The target is a DUF7793 domain-containing protein from Flavobacteriaceae.

Target sequence: MRPDYENAYAEYRIKAGILFLYYKPEACLSLKAAEEVVQDRLAVQMGQPYPVYCDVRPIIDSEKEARDFLSQNGNALVRALAFRIDYPVTEIMMQFYLQNGSAAIPTQLVFDIRTAWNFLSSFRE

Starting design, a 63-residue minibinder: MKTKKEVKEELKELIKKAKEKAKRTGSKEIESIEKEATKIENDETANVFDLKIAIDILEFLLQ

Here is the predicted structure of the unmutated complex.
Amino acid sequence: MRPDYENAYAEYRIKAGILFLYYKPEACLSLKAAEEVVQDRLAVQMGQPYPVYCDVRPIIDSEKEARDFLSQNGNALVRALAFRIDYPVTEIMMQFYLQNGSAAIPTQLVFDIRTAWNFLSSFRE
Amino acid sequence: MKTKKEVKEELKELIKKAKEKAKRTGSKEIESIEKEATKIENDETANVFDLKIAIDILEFLLQ
């Protein structure tokens, strides 16, 4: 499996009109990491909006500044967002947290890739 | 960065404050959110990232 792009923190692949973003194992998100992840996602997109699949399962810790940055800036050029998680008990909490971002977009927490595909595929262009 | 134990202790204190605010105000939204945060605090598989998300949400609600 080969990404279209990677940096120190994440791998990116555009396939079938969806941008797939995978955090690297045991990721601890500093503000610098969060800024680079968003900046490089925007660069991979080349100015085009995409539905985004974001696998956050490898994240084990984060700085407050990183979480604030992502909530305020993380959805630029994102048509819809599917977060891959393992913990269904957090779904309501994550939805509430994400709705405090700078732009409201369709967002779903998913526990498998098939559900992510079913959600994201209608937002492709 | 804080340890998982320290983060759990912080979350527990915020849950207590959120329960008190929900009782005082009658807010069903605050009550629902504190119940979900309690589930996360009791879930041994939750990592520090999960716990910090819950903390952020409760801090917002308690402003």

The site on the target includes a loop from Ile59 to Glu63, the nearby positive charges of Lys64 and Arg67, and a largely hydrophobic helix face from Val89 to Asn100, preceded by a loop carrying Asp86 and Tyr87. The binder meets it mainly with helices 2 and 3 and the loop between them. All structures and effects on binding here are computed rather than measured, with each call resting on an assessment of the predicted interface. Each variant is compared with the current lead, initially the starting design.

## Variant 1: positions 39 and 56

The mutations are lysine 39 to histidine in helix 2 and aspartate 56 to asparagine in helix 3. Lys39 only grazes the target's Val89, while Asp56 forms salt bridges with its Lys64 and Arg67 and rests against Tyr97. The predicted effect on binding is strongly unfavorable. No reliable bound pose emerges. Losing the negative charge opposite two positive residues is the likely cause, though the mutations are not separated.

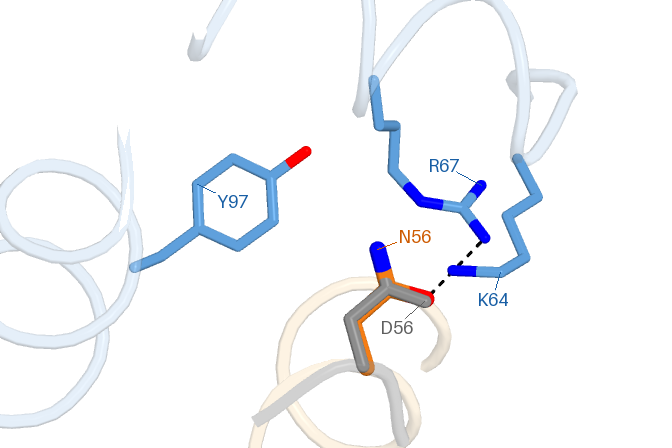
Aspartate 56 to asparagine beside the target's Lys64, Arg67 and Tyr97, with the old side chain gray, the new one orange and target residues blue. The close-ups each come from a single predicted structure, whose polar contacts are dashed; a bond that most other predictions lack is treated as absent in the text.

## Variant 2: positions 40 and 56

This variant changes isoleucine 40 to leucine and aspartate 56 to tryptophan. Ile40, in helix 2, lies against the target's Val89, Thr90 and Met93, and Asp56 holds the two salt bridges. The mutations severely compromise predicted affinity. The binder cannot be placed with confidence. Tryptophan, like asparagine, removes the charge, which may explain the loss, although leucine's different branching could contribute.

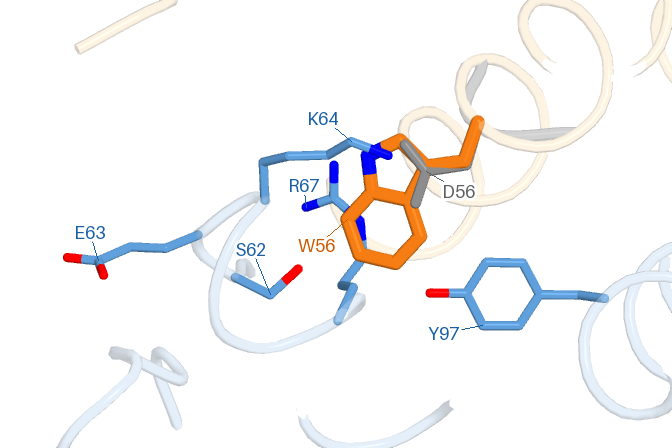
Aspartate 56 to tryptophan, overlaid on the earlier design's pose, near the target's Lys64, Arg67 and Tyr97.

## Variant 3: positions 37 and 54

Alanine 37 goes to phenylalanine in helix 2, and alanine 54 to isoleucine in helix 3. Both alanines just brush the target's Met93. With these mutations, the binder is expected to bind less strongly. Its pose is uncertain. One or both larger side chains may crowd Met93 or disturb the packing between the binder's helices.

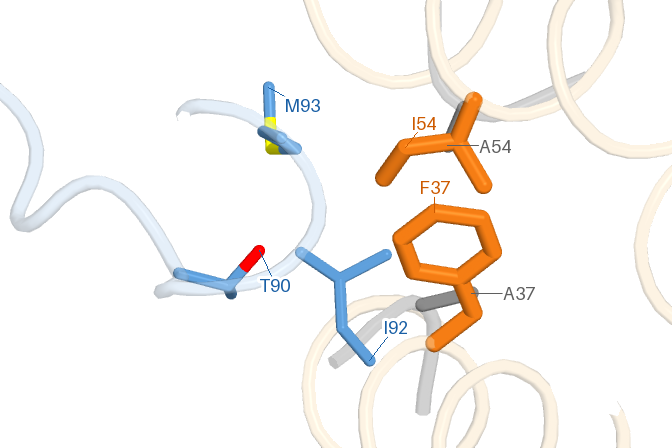
Alanine 37 to phenylalanine and alanine 54 to isoleucine, with the target's Thr90, Ile92 and Met93.

## Variant 4: position 52

The mutation is lysine 52 to glutamate, in helix 3. Lys52 forms a salt bridge with the target's Asp61, hydrogen-bonds to its Ser62 backbone and lies against Arg67 despite their like charges. The computed call on binding is strongly unfavorable. No dependable pose results. Glutamate might suit Arg67, but it probably repels Asp61 and cannot donate the hydrogen bond.

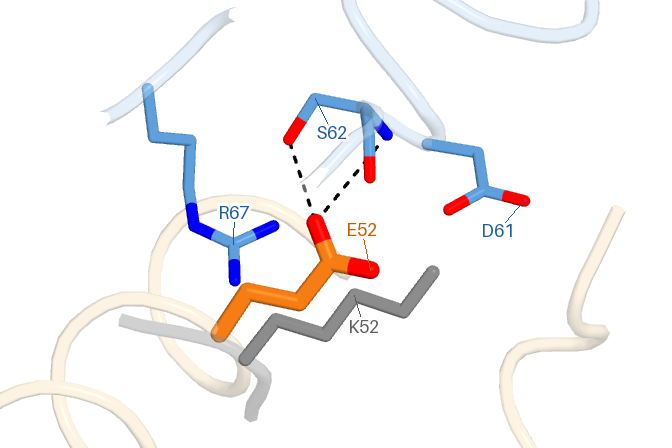
Lysine 52 to glutamate, with the target's Asp61, Ser62 and Arg67.

## Variant 5: position 46

This variant changes alanine 46 to serine in the binder's connecting loop, where the alanine has no consistent target contact. The mutation lowers predicted affinity. The complex is no longer confidently modelled, and the contacts do not explain why.

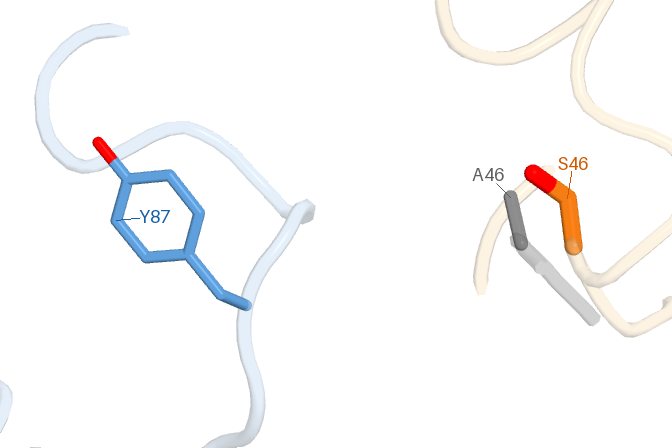
Alanine 46 to serine, with the target's Tyr87.

## Variant 6: positions 37 and 40

Helix 2 takes two mutations, alanine 37 to glutamate and isoleucine 40 to histidine. Ala37 skims the target's Met93, and Ile40 covers its Val89, Thr90 and Met93. Edited this way, the binder is predicted to bind more weakly. No trustworthy pose is found. Polar groups plausibly suit this mostly nonpolar patch poorly, but either mutation could be responsible.

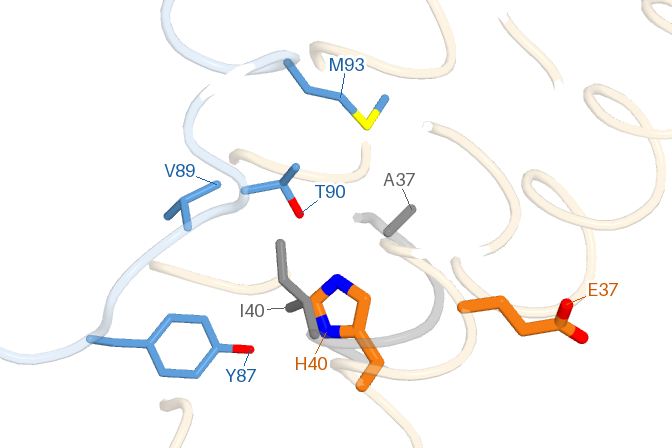
Isoleucine 40 to histidine and alanine 37 to glutamate, with the target's Tyr87, Val89, Thr90 and Met93.

## Variant 7: position 39

The mutation is lysine 39 to arginine, at a residue in marginal contact with the target's Val89. The computed effect on binding is neutral, and the current lead stays. Arg39 finds no lasting partner, and the binder's Ile53 loses contact with the target's Met94. A swap that preserves charge at the interface edge seems to matter little.

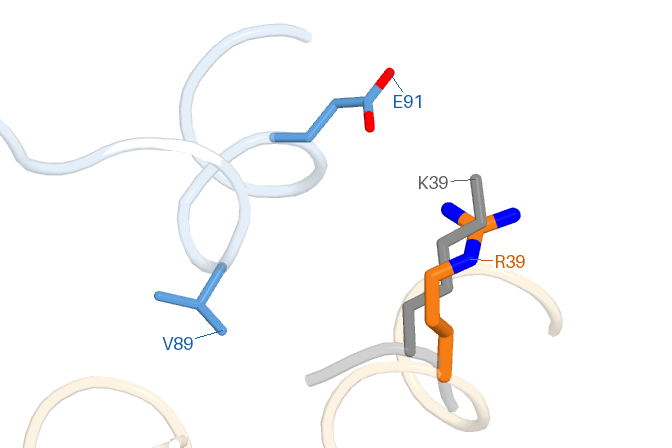
Lysine 39 to arginine, with the target's Val89 and Glu91.

## Variant 8: position 1

At the binder's N-terminus, methionine 1 goes to lysine. Met1 lies along the target's Asp61, Ser62 and Glu63. The mutation leaves predicted affinity about the same and is not kept. Lys1 forms a salt bridge with Asp61. Elsewhere, the binder gains contacts with the target's Ile92 and Thr90 and loses one with Met94. An exposed charge pair may only make up for the packing it replaces.

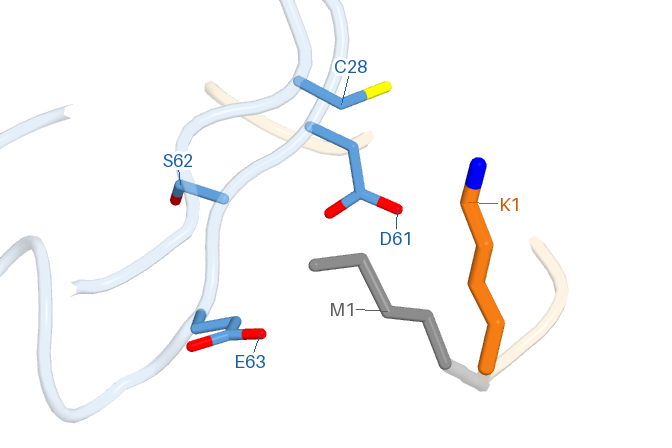
Methionine 1 to lysine, with the target's Cys28, Asp61, Ser62 and Glu63.

## Variant 9: positions 48 and 49

The mutations are valine 48 to isoleucine and phenylalanine 49 to tyrosine, at the start of helix 3. Val48 touches the target's Asp61. Phe49 lies across the target loop from Ile59 to Ser62 and shares a backbone hydrogen bond with Ile60. With both changes, the binder is expected to bind less strongly. Its placement is unreliable. The fit against this loop may leave little room for an added methyl or hydroxyl group.

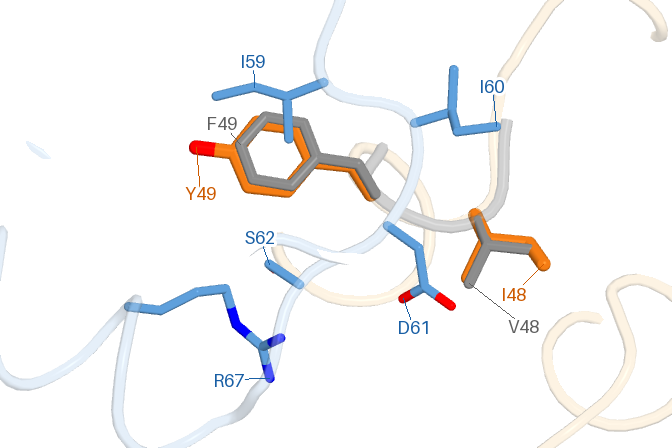
Phenylalanine 49 to tyrosine and valine 48 to isoleucine, with the target's Ile59 to Ser62 and Arg67.

## Variant 10: position 48

This variant changes valine 48 to asparagine. The valine rests against the target's Asp61. The computed call is strongly favorable, and this becomes the current lead. Asn48 still touches Asp61 but now hydrogen-bonds to it, and its backbone bonds to that of the target's Ile60. The binder's Phe49 loses its contact with Asp61. The amide likely gives the carboxylate a partner that neither valine nor isoleucine can, while letting the two backbones settle together.

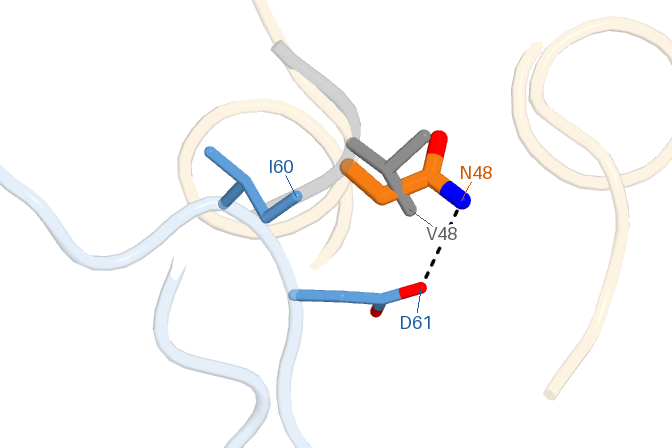
Valine 48 to asparagine, with the target's Ile60 and Asp61.

## Variant 11: positions 45 and 57

Threonine 45 goes to arginine in the loop, and isoleucine 57 to valine in helix 3. Thr45 has no persistent target contact, while Ile57 sits against the target's Met93, Phe96 and Tyr97. The pair boosts predicted affinity, and both mutations enter the current lead.

Arg45 reaches the target's Tyr87, and Val57 keeps all three partners. The binder's Phe49 gains contacts with the target's Asp61 and Met94, and the binder's Ala54 meets Met93 as its Glu36 leaves that residue. The gain could come from arginine's reach, closer seating around the smaller valine, or both.

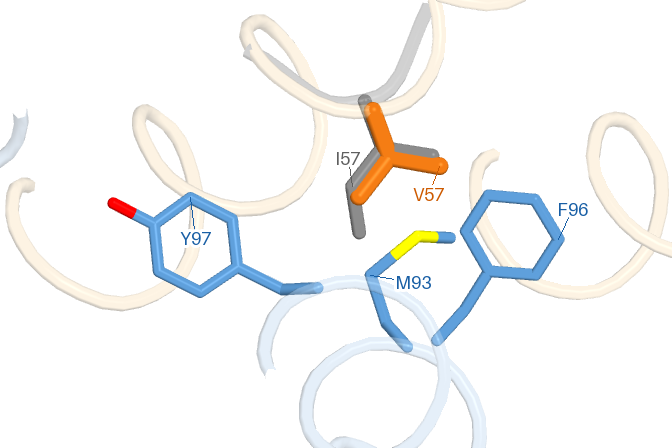
Isoleucine 57 to valine, with the target's Met93, Phe96 and Tyr97.

## Variant 12: position 43

The mutation is aspartate 43 to serine, in the loop, where the aspartate touches the target's Val89. With this change, the binder is predicted to bind more strongly, and it becomes the current lead. Ser43 contacts and hydrogen-bonds to the target's Tyr87. The binder's Arg45 adds a salt bridge to the target's Asp86 and a hydrogen bond to its backbone, while Ile40 loses contact with Val89. A small neutral side chain probably suits Tyr87 and frees Arg45 from a competing negative charge.

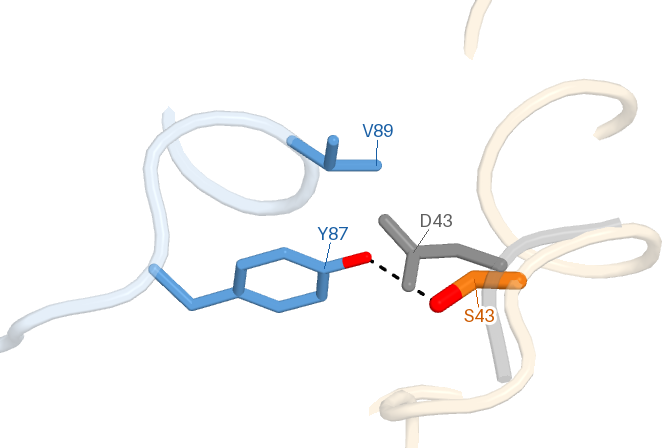
Aspartate 43 to serine, with the target's Tyr87 and Val89.

## Variant 13: positions 43 and 47

The loop mutations are serine 43 to glutamate and asparagine 47 to methionine. Ser43 bonds to the target's Tyr87, while Asn47 hydrogen-bonds to its Ile59 backbone and touches Ile60. The predicted effect is strongly unfavorable. Glu43 touches the target's Val89 and Met47 stays against Ile60, but both hydrogen bonds disappear, as do the links from the binder's Arg45 to Asp86. Lost polar anchoring likely explains the drop, with each mutation's share unresolved.

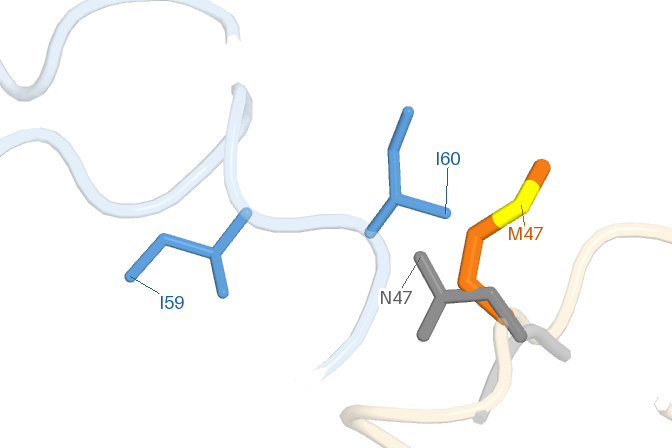
Asparagine 47 to methionine, with the target's Ile59 and Ile60.

## Variant 14: position 57

This variant changes valine 57 to alanine, facing the target's Met93, Phe96 and Tyr97, all of which the valine touches. The mutation compromises predicted affinity. Ala57 reaches only Phe96. The binder's Phe60 also picks up Phe96, but its Ile40 and Phe49 lose the target's Thr90 and Met94, respectively. Alanine appears too small for a hydrophobic space that valine or isoleucine can fill.

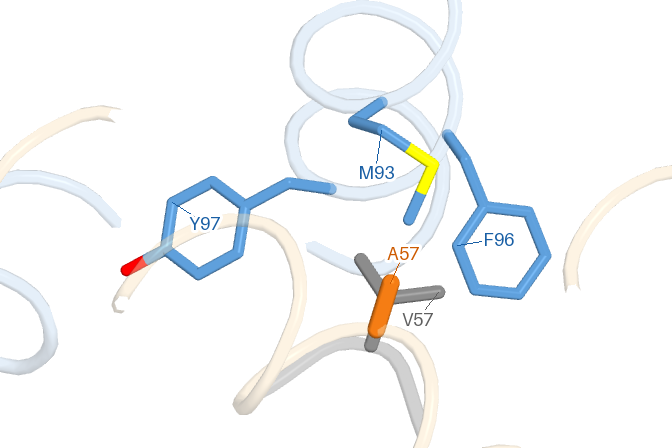
Valine 57 to alanine, with the target's Met93, Phe96 and Tyr97.

## Variant 15: position 47

The mutation is asparagine 47 to isoleucine. Asn47 bonds to the target's Ile59 backbone and rests on Ile60. Edited this way, the binder is expected to bind far less strongly. Ile47 keeps the Ile60 contact without the hydrogen bond. The binder's Asn48 also loses its backbone bond to Ile60, and Arg45 releases the target's Asp86. Together with the methionine variant, this suggests that the amide positions the whole binder loop.

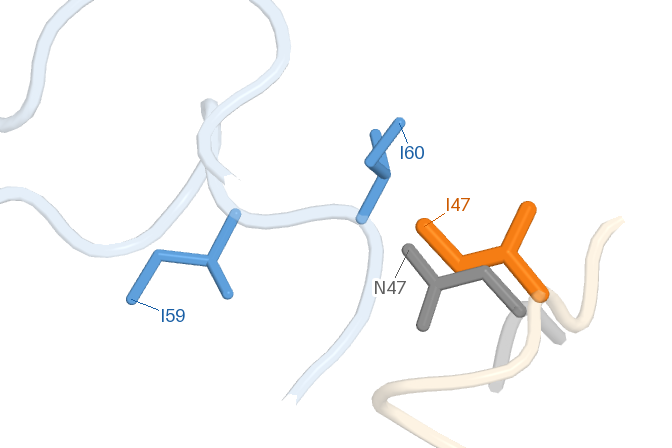
Asparagine 47 to isoleucine, with the target's Ile59 and Ile60.

## Variant 16: position 53

In helix 3, isoleucine 53 goes to arginine. Ile53 nestles against the target's Met94 and Tyr97. The computed call is strongly unfavorable. Arg53 keeps both contacts, but the binder's Phe49 loses Met94 and its Arg45 loses the bond to the target's Asp86 backbone. The probable cost is burying a long, charged side chain among nonpolar ones with no countercharge.

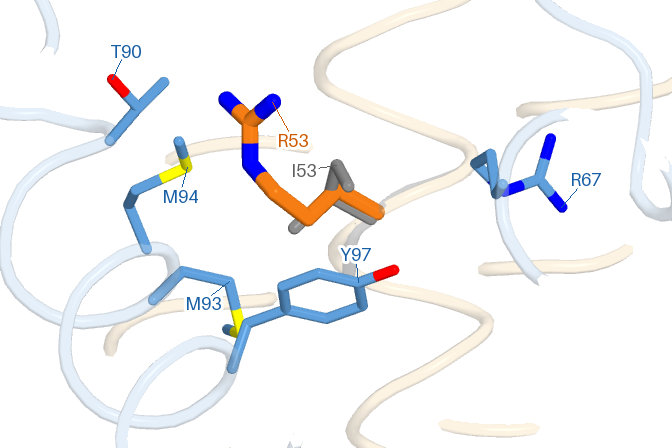
Isoleucine 53 to arginine, with the target's Arg67, Thr90, Met93, Met94 and Tyr97.

## Variant 17: position 45

This variant changes arginine 45 to aspartate. Arg45 engages both the side chain and backbone of the target's Asp86 and lies against Tyr87. The mutation reduces predicted affinity. Asp45 makes no stable target contact, probably because it is short and shares the charge of Asp86.

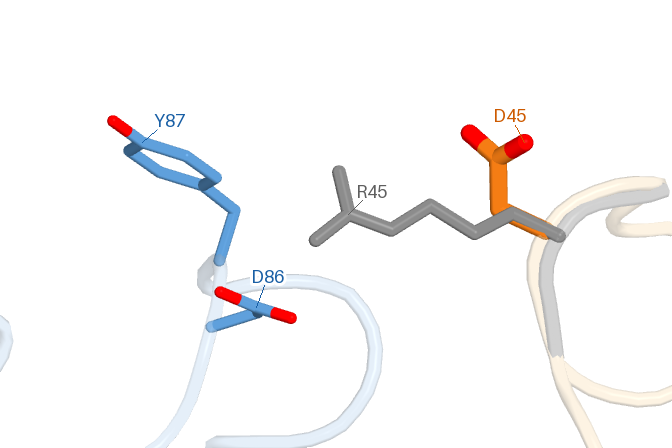
Arginine 45 to aspartate, with the target's Asp86 and Tyr87.

## Variant 18: position 50

The mutation is aspartate 50 to glutamate in helix 3, where the aspartate touches the target's Thr90. With this change, the binder is predicted to bind about as strongly, and the current lead stays. Glu50 retains the contact, while the binder's Phe49 loses the target's Met94. The extra methylene seems tolerated but adds no partner.

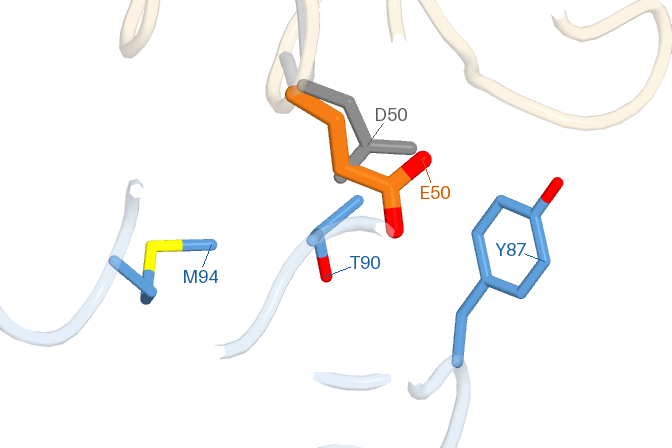
Aspartate 50 to glutamate, with the target's Tyr87, Thr90 and Met94.

## Final design

The best design overall is variant 12, with predicted binding far better than the start. It carries aspartate 43 to serine, threonine 45 to arginine, valine 48 to asparagine and isoleucine 57 to valine, and its interface is modelled with confidence.

Final sequence: MKTKKEVKEELKELIKKAKEKAKRTGSKEIESIEKEATKIENSERANNFDLKIAIDVLEFLLQ

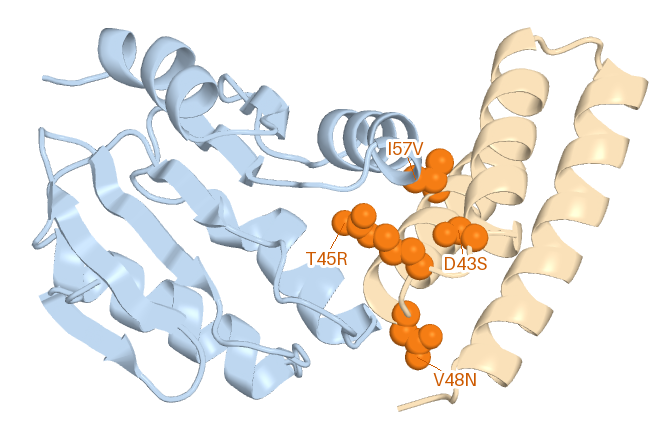
The final complex, with the target pale blue, the binder pale orange and side chains that differ from the start as orange spheres.

## What the target wants

The predictions favor polar side chains in the binder's connecting loop and at the start of helix 3. Asn47 and Asn48 hydrogen-bond to the target's Ile59 to Asp61 stretch, with Phe49 lying alongside. A small hydroxyl side chain at position 43 and a long positive one at 45 suit the target's Tyr87 and Asp86.

Along helix 3, they favor matched charges, with Lys52 opposite the target's Asp61 and probably Asp56 opposite its Lys64 and Arg67, though position 56 changes only in paired mutations. Against the target's hydrophobic helix, they favor Ile53, a branched nonpolar residue such as valine at 57 and, again on paired evidence, Ile40 with small residues at 37 and 54.

The predictions disfavor hydrophobic replacements for Asn47, reversed charges at 45 or 52, arginine at 53, alanine at 57, added bulk at 48 and 49 together and, for unclear reasons, serine at 46. The substitutions tried singly at binder positions 1, 39 and 50 make little predicted difference.